# Substitutions in a helical minibinder against bacterial 7,8-dihydroneopterin aldolase

This site on bacterial 7,8-dihydroneopterin aldolase posed a problem of mixed chemistry. Exposed strands and loops placed hydrophobic side chains among acidic and basic ones, so a binder had to cover nonpolar surface while accommodating charges and backbone polar groups. All structures and changes in binding described here were computed, and none was measured.

Target sequence: MARDRILITELRVDCIVGVFDHERRRPQPLLIDLELGLDTAEAAYSGRIAATCDYGRVADEIATLLEFRRYKLLEVAASEVAAMLIGVHPMIEDVRLRLRKPNALSGRATMAGVEVYREAREQLRMRERNEFGEVEILHQSREAGLYLLHIDPRREIPAHYHQIMRELEWLVDGAIERDGERLRGFEPIVWREQRVHHYVNVGDRRATLFCCDSPPFVPEDEIVVGD

Starting binder sequence: MAEDTKEEKKRKRRNRFAIKRKLLFLYKMLQILEERAARNPGGAQEELAELRAQVDAVHAELEQSDALTPEQYELFMEFLQGIEKRLDKLMQ

Co-folded model of the target and the binder:
Amino acid sequence: MARDRILITELRVDCIVGVFDHERRRPQPLLIDLELGLDTAEAAYSGRIAATCDYGRVADEIATLLEFRRYKLLEVAASEVAAMLIGVHPMIEDVRLRLRKPNALSGRATMAGVEVYREAREQLRMRERNEFGEVEILHQSREAGLYLLHIDPRREIPAHYHQIMRELEWLVDGAIERDGERLRGFEPIVWREQRVHHYVNVGDRRATLFCCDSPPFVPEDEIVVGD
Amino acid sequence: MAEDTKEEKKRKRRNRFAIKRKLLFLYKMLQILEERAARNPGGAQEELAELRAQVDAVHAELEQSDALTPEQYELFMEFLQGIEKRLDKLMQ
């Protein structure tokens, strides 16, 4: 566990979460407590924002993933959120994450929840070189895949689409054009079935997108020219 | 001997990447089960070691190929799904 901690306490996200029918139909409050373990020394000496982890951005990333995935089990949500944070923010050494449902046991308990602890050095990852650069696999389950798409300078992710899966993407870093339009910050987007999309790194350094596929990609779902 | 079209080369690379994602999934199952066995010895440690060696062998073979034909993909996936079934049984 890192000595220095960045804290987010009782972040509220109204989202679909839970297994019961009424939970699948209506959003409910989910309360998030988060500790990010990292070394803050460089930021303290330099005063540079790039030397630390932006908790406002982290809050947005968590909310966006929770809203997209519509989790049934809090255990799955906690595992995927932790894997995403560790992958997207390389400075993070460990994550303690608590997810609480204040309405889950109404009349019997104040809340129900899960708490997880994950260390960056324990996260299993794989990398794959390709034509545009590199894909990093952050997490793979039967329900979802979480990836970083690293695009080398002046390279592109070619046009493609999916028949079944939903895909959440956002800009992590760098200068990227999405379908000809420059992304200006976080700018999350959800791609649905048969929506062709195209990304170009228009900068002179590596650029990175985060991607969550749900359900996970299978070869039959991706259509390339001539299929 | 006909060369692969651009589309066929992309499909073969996609197939390889799909197998790599399956490998990571299985490595995570192995990690979970191995940690459980370490805390409660006398269970499935020998079977887990055998299954990990099989996954490692598939991983090593995959690294010898830049791309997989559909036939190669099906063979890899069928073998890995067999391992998955054994891991599922141990997870229960």

The 92-residue binder met the target mainly through its first helix, where all substitutions lay unless noted. Each variant was built on and compared with the reference, the best design up to that point.

## E7Q

Binder Glu7 had no persistent target contact. For the E7Q variant, predicted binding was on par with the reference's. Gln7 grazed target Gly226 and Asp227, and binder Arg21 gained a hydrogen bond to target Tyr147. Position 7 was probably too peripheral for its charge to matter.

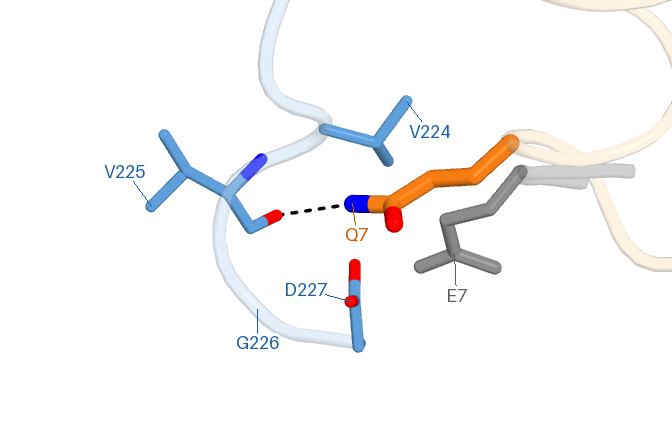
E7Q near target Val224 to Asp227, with the old side chain in gray, the new one in orange and target residues in blue. The close-ups each come from a single predicted structure, whose polar contacts are dashed; the discussion ignores those that don't recur across predictions.

## R11M and L24E

Binder Arg11 had no lasting contact, while Leu24 rested against target Leu124, Arg125, Met126 and Ile137. Upon R11M and L24E, the complex was predicted to form far less readily. No reliable binding arrangement emerged. Burying a carboxylate in that largely hydrophobic patch was a plausible cause, although the substitutions were not separated.

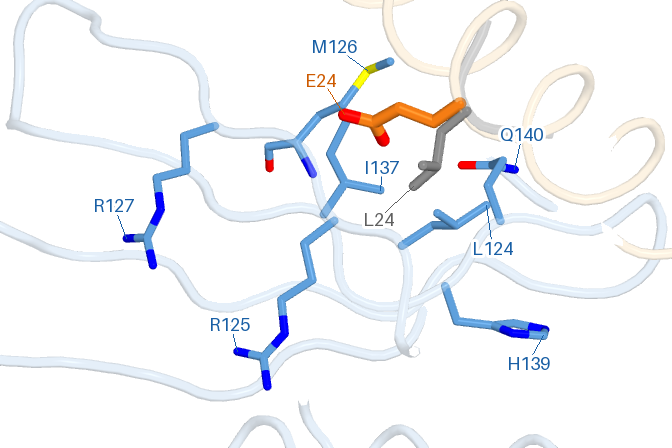
L24E, overlaid on the reference pose, with target Leu124, Arg125, Met126 and Ile137.

## A18G

Binder Ala18 touched target Pro219. With A18G, computed binding stayed about the same. Glycine lost the contact, suggesting that the methyl group had contributed little.

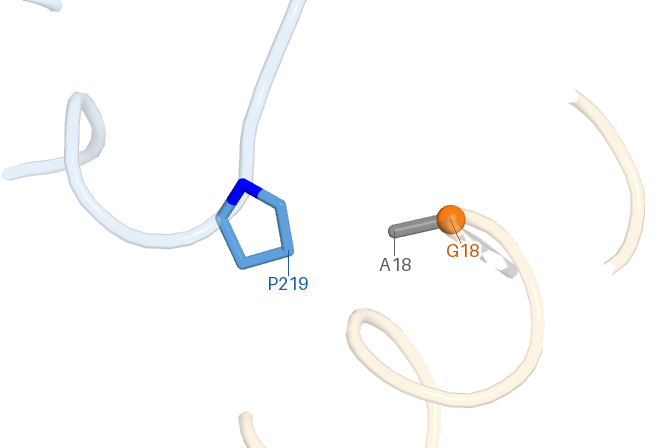
A18G beside target Pro219.

## R13M

Binder Arg13 only brushed target Glu131. In silico, R13M had little effect on affinity. Met13 lay against target Asn130, apparently exchanging one marginal contact for another.

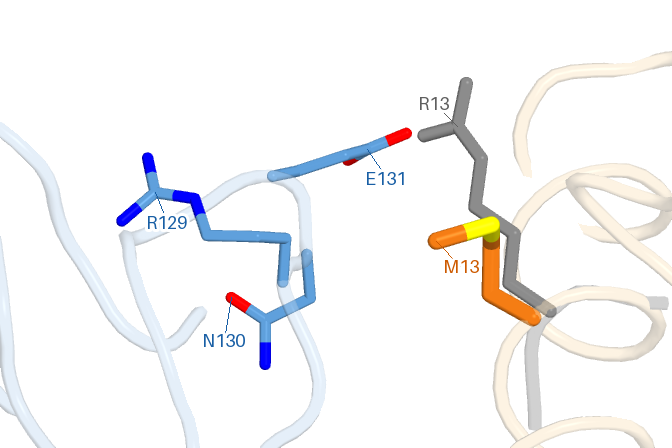
R13M near target Arg129, Asn130 and Glu131.

## K28Q

Binder Lys28 leaned on target Leu124. The K28Q variant was expected to bind more strongly and became the reference. Gln28 hydrogen-bonded to the backbone of target Gln140, and binder Gln31 gained a hydrogen bond to the backbone of target Glu122. A neutral amide, able to both donate and accept hydrogen bonds, probably suited this exposed backbone better than a charged amine.

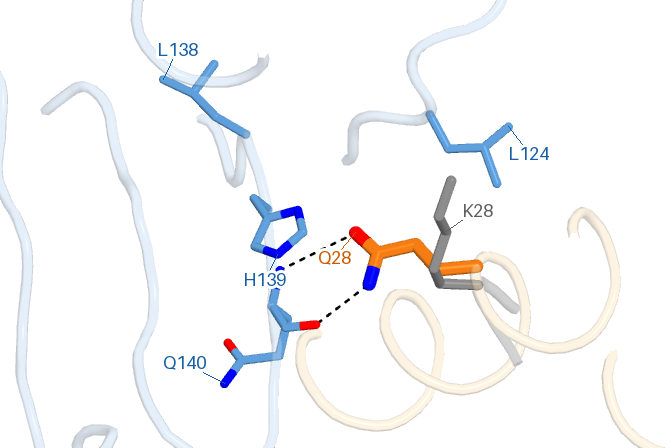
K28Q with target Leu124, Leu138, His139 and Gln140.

## R11Q and F25H

Binder Arg11 still lacked a stable partner, and Phe25 covered target Gln140, Ser141 and Arg142. Upon R11Q and F25H, the modelled complex formed less readily. Gln11 just reached target Pro219. His25 hydrogen-bonded to the Gln140 backbone and retained Ser141 but lost Arg142, against which binder Glu84 now packed. A more polar ring may have suited this surface less well, but the loss of Arg11 could also have been responsible.

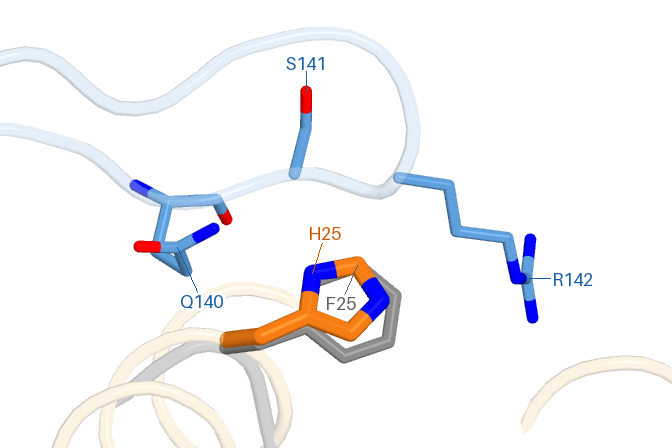
F25H against target Gln140, Ser141 and Arg142.

## K10R and I32A

Binder Lys10 made glancing contact with target Glu131, and Ile32 had no regular partner. With K10R and I32A, predicted binding went up, and both were carried forward. Arg10 packed against target Val224 and formed a salt bridge with Asp227, while Ala32 stayed out of contact. Binder Asn15 and Tyr73 also picked up packing against target Pro219. Arginine's reach to the acidic end of the target chain offered a likely explanation, though neither substitution was tested alone.

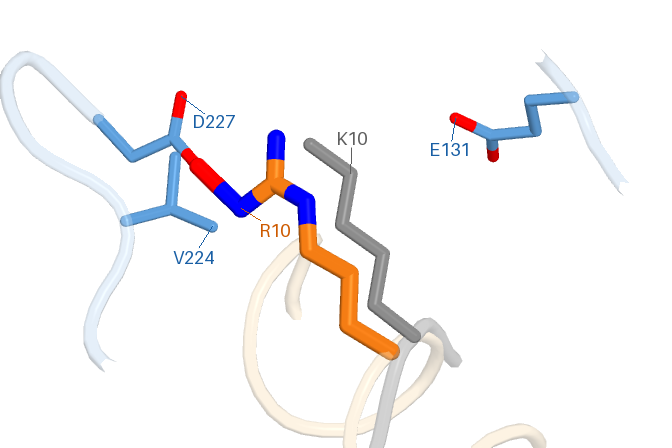
K10R with target Glu131, Val224 and Asp227.

## R21A

Binder Arg21 contacted target Ile137, Gln140, Tyr147 and Phe217, hydrogen-bonding to Tyr147 and the Phe217 backbone. In silico, R21A raised affinity, and this variant became the reference. Ala21 touched only Gln140, so the contacts alone did not explain the gain. Possibly the cost of confining and desolvating arginine among hydrophobic and aromatic residues had exceeded the return from its hydrogen bonds.

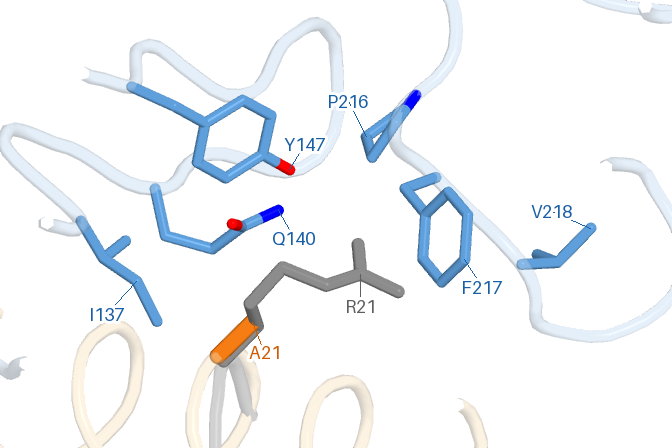
R21A with target Ile137, Gln140, Tyr147 and Phe217.

## Q31A

Binder Gln31 hydrogen-bonded to the backbone of target Glu122 and lay against Leu124. For the Q31A variant, expected binding matched the reference's. Ala31 lost the hydrogen bond and scarcely reached Leu124, implying that these outlying interactions were dispensable.

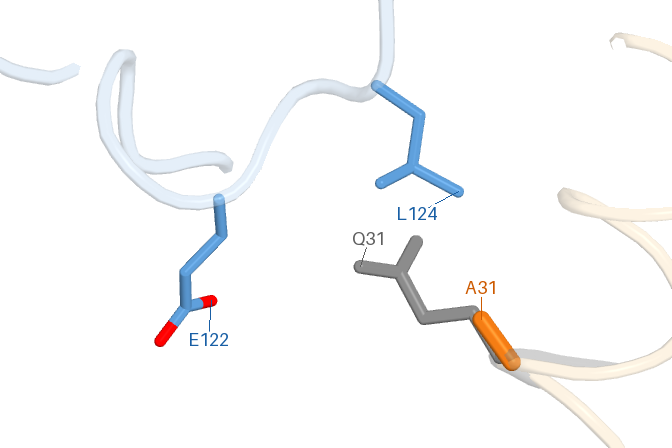
Q31A near target Glu122 and Leu124.

## K20E

Binder Lys20 packed against target Met126, Glu128 and Ile137, with a salt bridge to Glu128 and a hydrogen bond to the Arg127 backbone. Upon K20E, the complex was predicted to form less readily. Glu20 still touched Met126 and Ile137 but lost the polar interactions and placed negative charge beside Glu128. Lysine probably fitted because its methylenes covered nonpolar surface while its amine met oxygen partners.

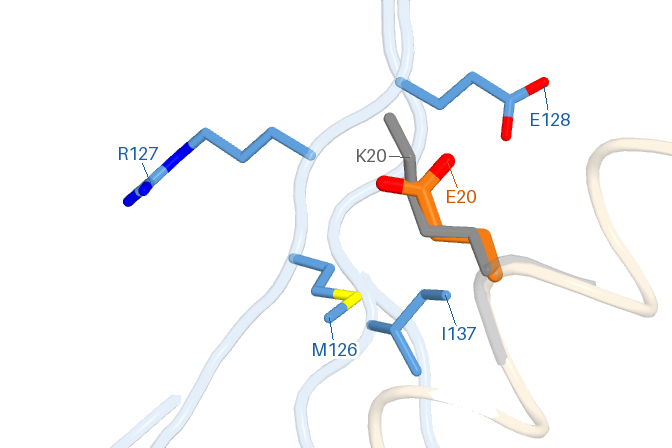
K20E with target Met126, Arg127, Glu128 and Ile137.

## R14H

Binder Arg14 lay against target Phe217, Pro219 and Glu222 and hydrogen-bonded to the Pro219 backbone. With R14H, modelled binding held steady. His14 kept the same packing partners without the hydrogen bond, and binder Lys20 lost contact with target Ile137. Covering this loop seemed to matter more than hydrogen-bonding to it.

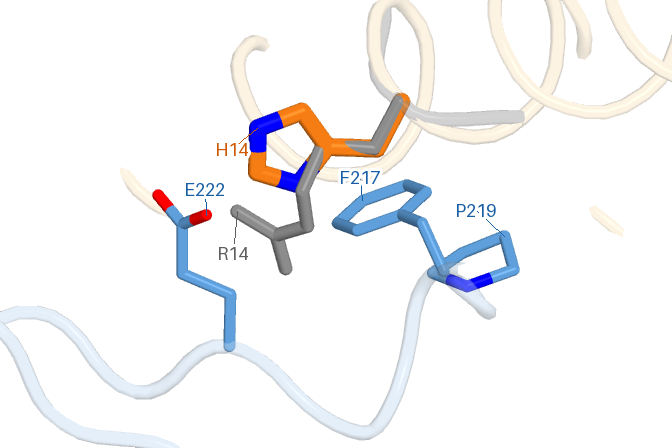
R14H against target Phe217, Pro219 and Glu222.

## R13K and Y27L

Binder Arg13 by now formed a salt bridge with target Glu131, and Tyr27 rested on Met126. In silico, R13K with Y27L left affinity essentially unchanged. Lys13 only skimmed target Glu128, and Leu27 lightly touched Leu124 and Met126. Binder His59 gained packing against Met126, perhaps compensating for the missing ring.

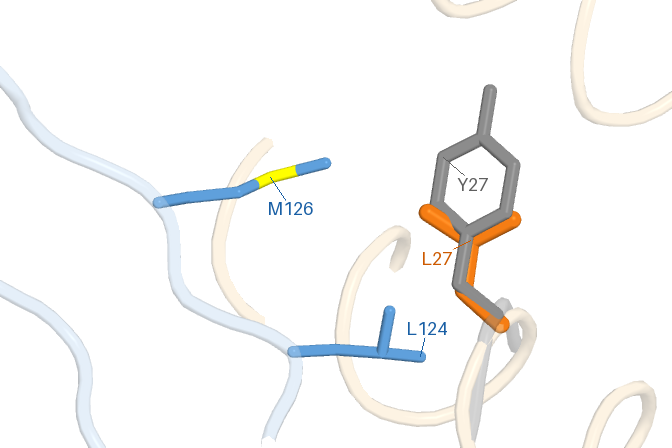
Y27L near target Leu124 and Met126.

## R13E

The reference retained binder Arg13, paired with target Glu131. The R13E variant was expected to bind about as well as the reference. Glu13 sat near the like-charged Glu131, but binder Arg14 formed salt bridges with target Glu131 and Glu222, giving up its hydrogen bond to Pro219. Binder Arg11 lost a salt bridge with target Glu220. Unlike position 20, this region seemed able to absorb a charge reversal by exchanging partners.

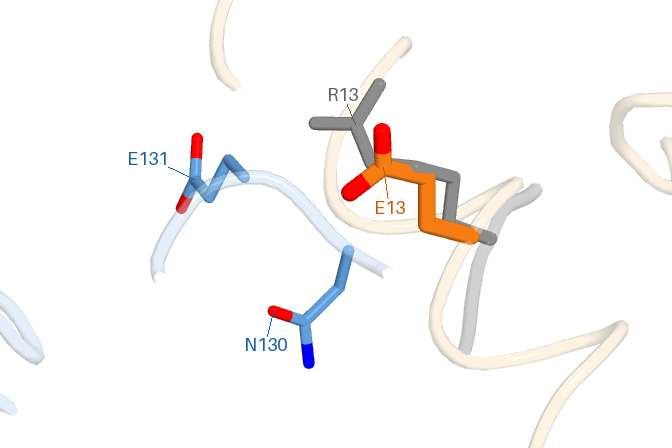
R13E near target Asn130 and Glu131.

## H59Y

Binder His59, on the second helix, was at the limit of contact with target Met126. Upon H59Y, the computed complex formed about as readily. Tyr59 packed against Met126, which may have gained little from further cover because the first helix already shielded it.

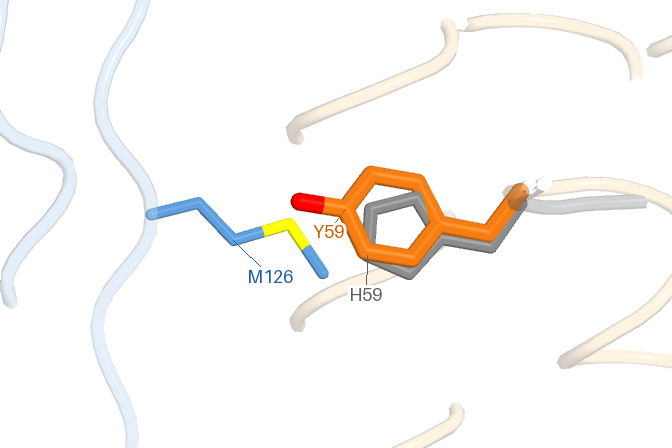
H59Y beside target Met126.

## L24Q

Binder Leu24 sat among target Leu124, Arg125, Met126, Ile137 and His139. With L24Q, predicted binding stayed level. Gln24 hydrogen-bonded to the backbones of Leu124 and Met126 and packed against those residues, Ile137 and Gln140. Binder Gln28 and His59 gained contact with target Leu124 and Met126, respectively, while Lys20 lost Ile137. The site thus accepted a neutral polar group, probably because the backbone satisfied it, pointing to charge rather than polarity as the possible liability of L24E.

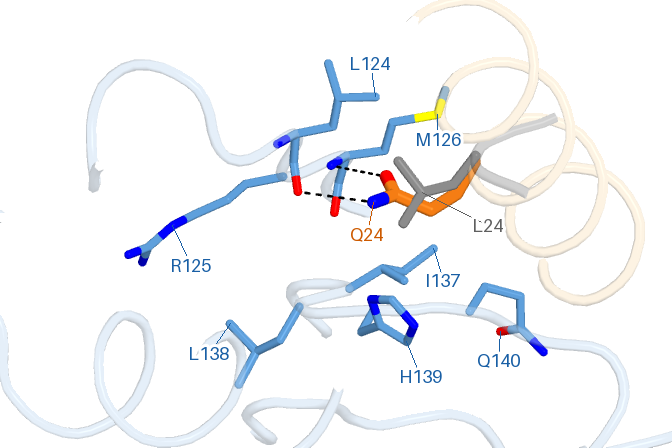
L24Q among target Leu124, Met126, Ile137 and Gln140.

## F25L

Binder Phe25 spanned target Gln140, Ser141 and Arg142. In silico, F25L did not appreciably alter affinity. Leu25 kept Gln140 and Ser141, while binder Leu24 gained contact with Gln140 and Glu84 with Arg142. A nonpolar side chain evidently sufficed without a ring. Since His25 had also lost Arg142, that loss was unlikely to explain the earlier result.

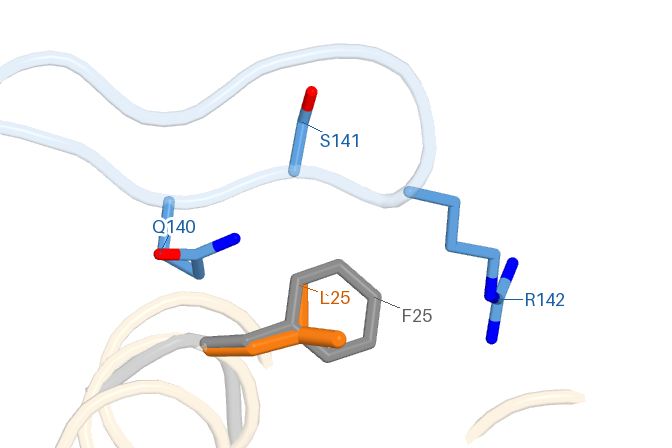
F25L against target Gln140, Ser141 and Arg142.

## A18D and A21V

Binder Ala18 touched target Pro219, and Ala21 touched Gln140. For the A18D and A21V variant, expected binding was weaker than the reference's. Asp18 stayed on Pro219, and Val21 added target Ile137. Binder Arg14 gained a salt bridge with target Glu222, but Arg11 lost its contacts with Pro219 and Glu220, including the salt bridge. Either a carboxylate beside an acidic loop or a β-branched residue within the helix could have been unfavorable.

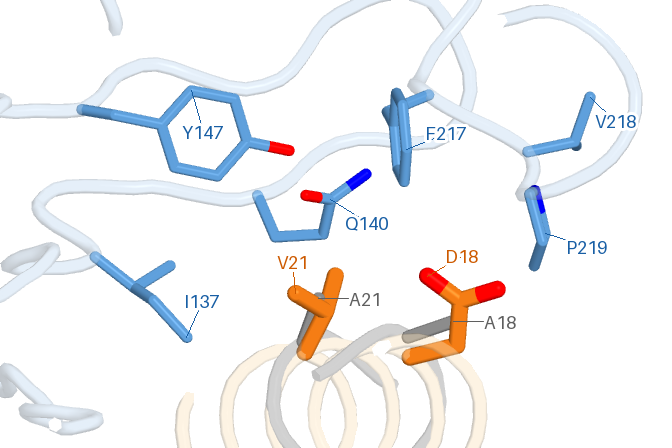
A21V and A18D with target Ile137, Gln140 and Pro219.

## K20Q and Q31F

Binder Lys20 engaged target Met126, Arg127, Glu128 and Ile137, while Gln31 met Leu124 and the Glu122 backbone. Upon K20Q and Q31F, the complex was predicted to form far less readily. The variant could not be placed on the target with confidence. Losing the lysine charge probably contributed, but even its reversal had been less damaging, so the bulk of Phe31 may have added to the penalty.

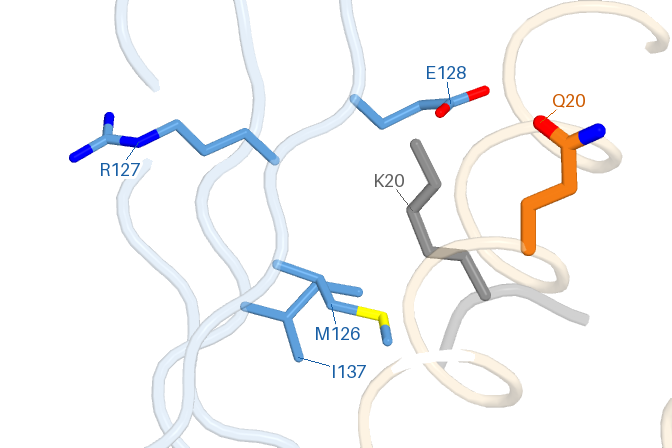
K20Q, overlaid on the reference pose, with target Met126, Arg127, Glu128 and Ile137.

## The final design and the preferences of the site

The best design combined K10R, R21A, K28Q and I32A. It was predicted to bind far better than the starting design, with a confidently modelled interface.

Final binder sequence: MAEDTKEEKRRKRRNRFAIKAKLLFLYQMLQALEERAARNPGGAQEELAELRAQVDAVHAELEQSDALTPEQYELFMEFLQGIEKRLDKLMQ

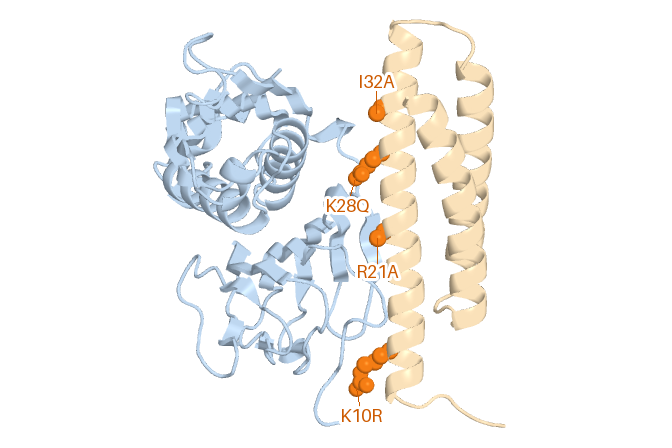
The final complex, with the target in pale blue, the binder in pale orange and side chains differing from the start as orange spheres.

The predictions favored a helix laid across target Leu124, Met126 and Ile137, with lysine at binder position 20 to meet Glu128 and the Arg127 backbone. They preferred small alanine at 21 and glutamine at 28, beside the backbone of target Gln140. Leucine or glutamine served at 24, and phenylalanine or leucine at 25. Arginine at 10, paired with target Asp227, was favored together with alanine at 32. Binder Phe17, on target Val135, Ile137, Tyr147 and Phe217, and the salt bridges from third-helix Glu84 and Asp88 to target Arg142 also formed part of the interface but were never varied.

Binder positions 7, 13, 14, 27 and 59 tolerated the changes tried, as did 18 and 31 when made smaller. The predictions argued most directly against an acid at 20 and against retaining arginine at 21. On evidence from paired substitutions only, they also cautioned against acids at 18 or 24, glutamine at 20, valine at 21, histidine at 25, phenylalanine at 31 and replacing Arg11.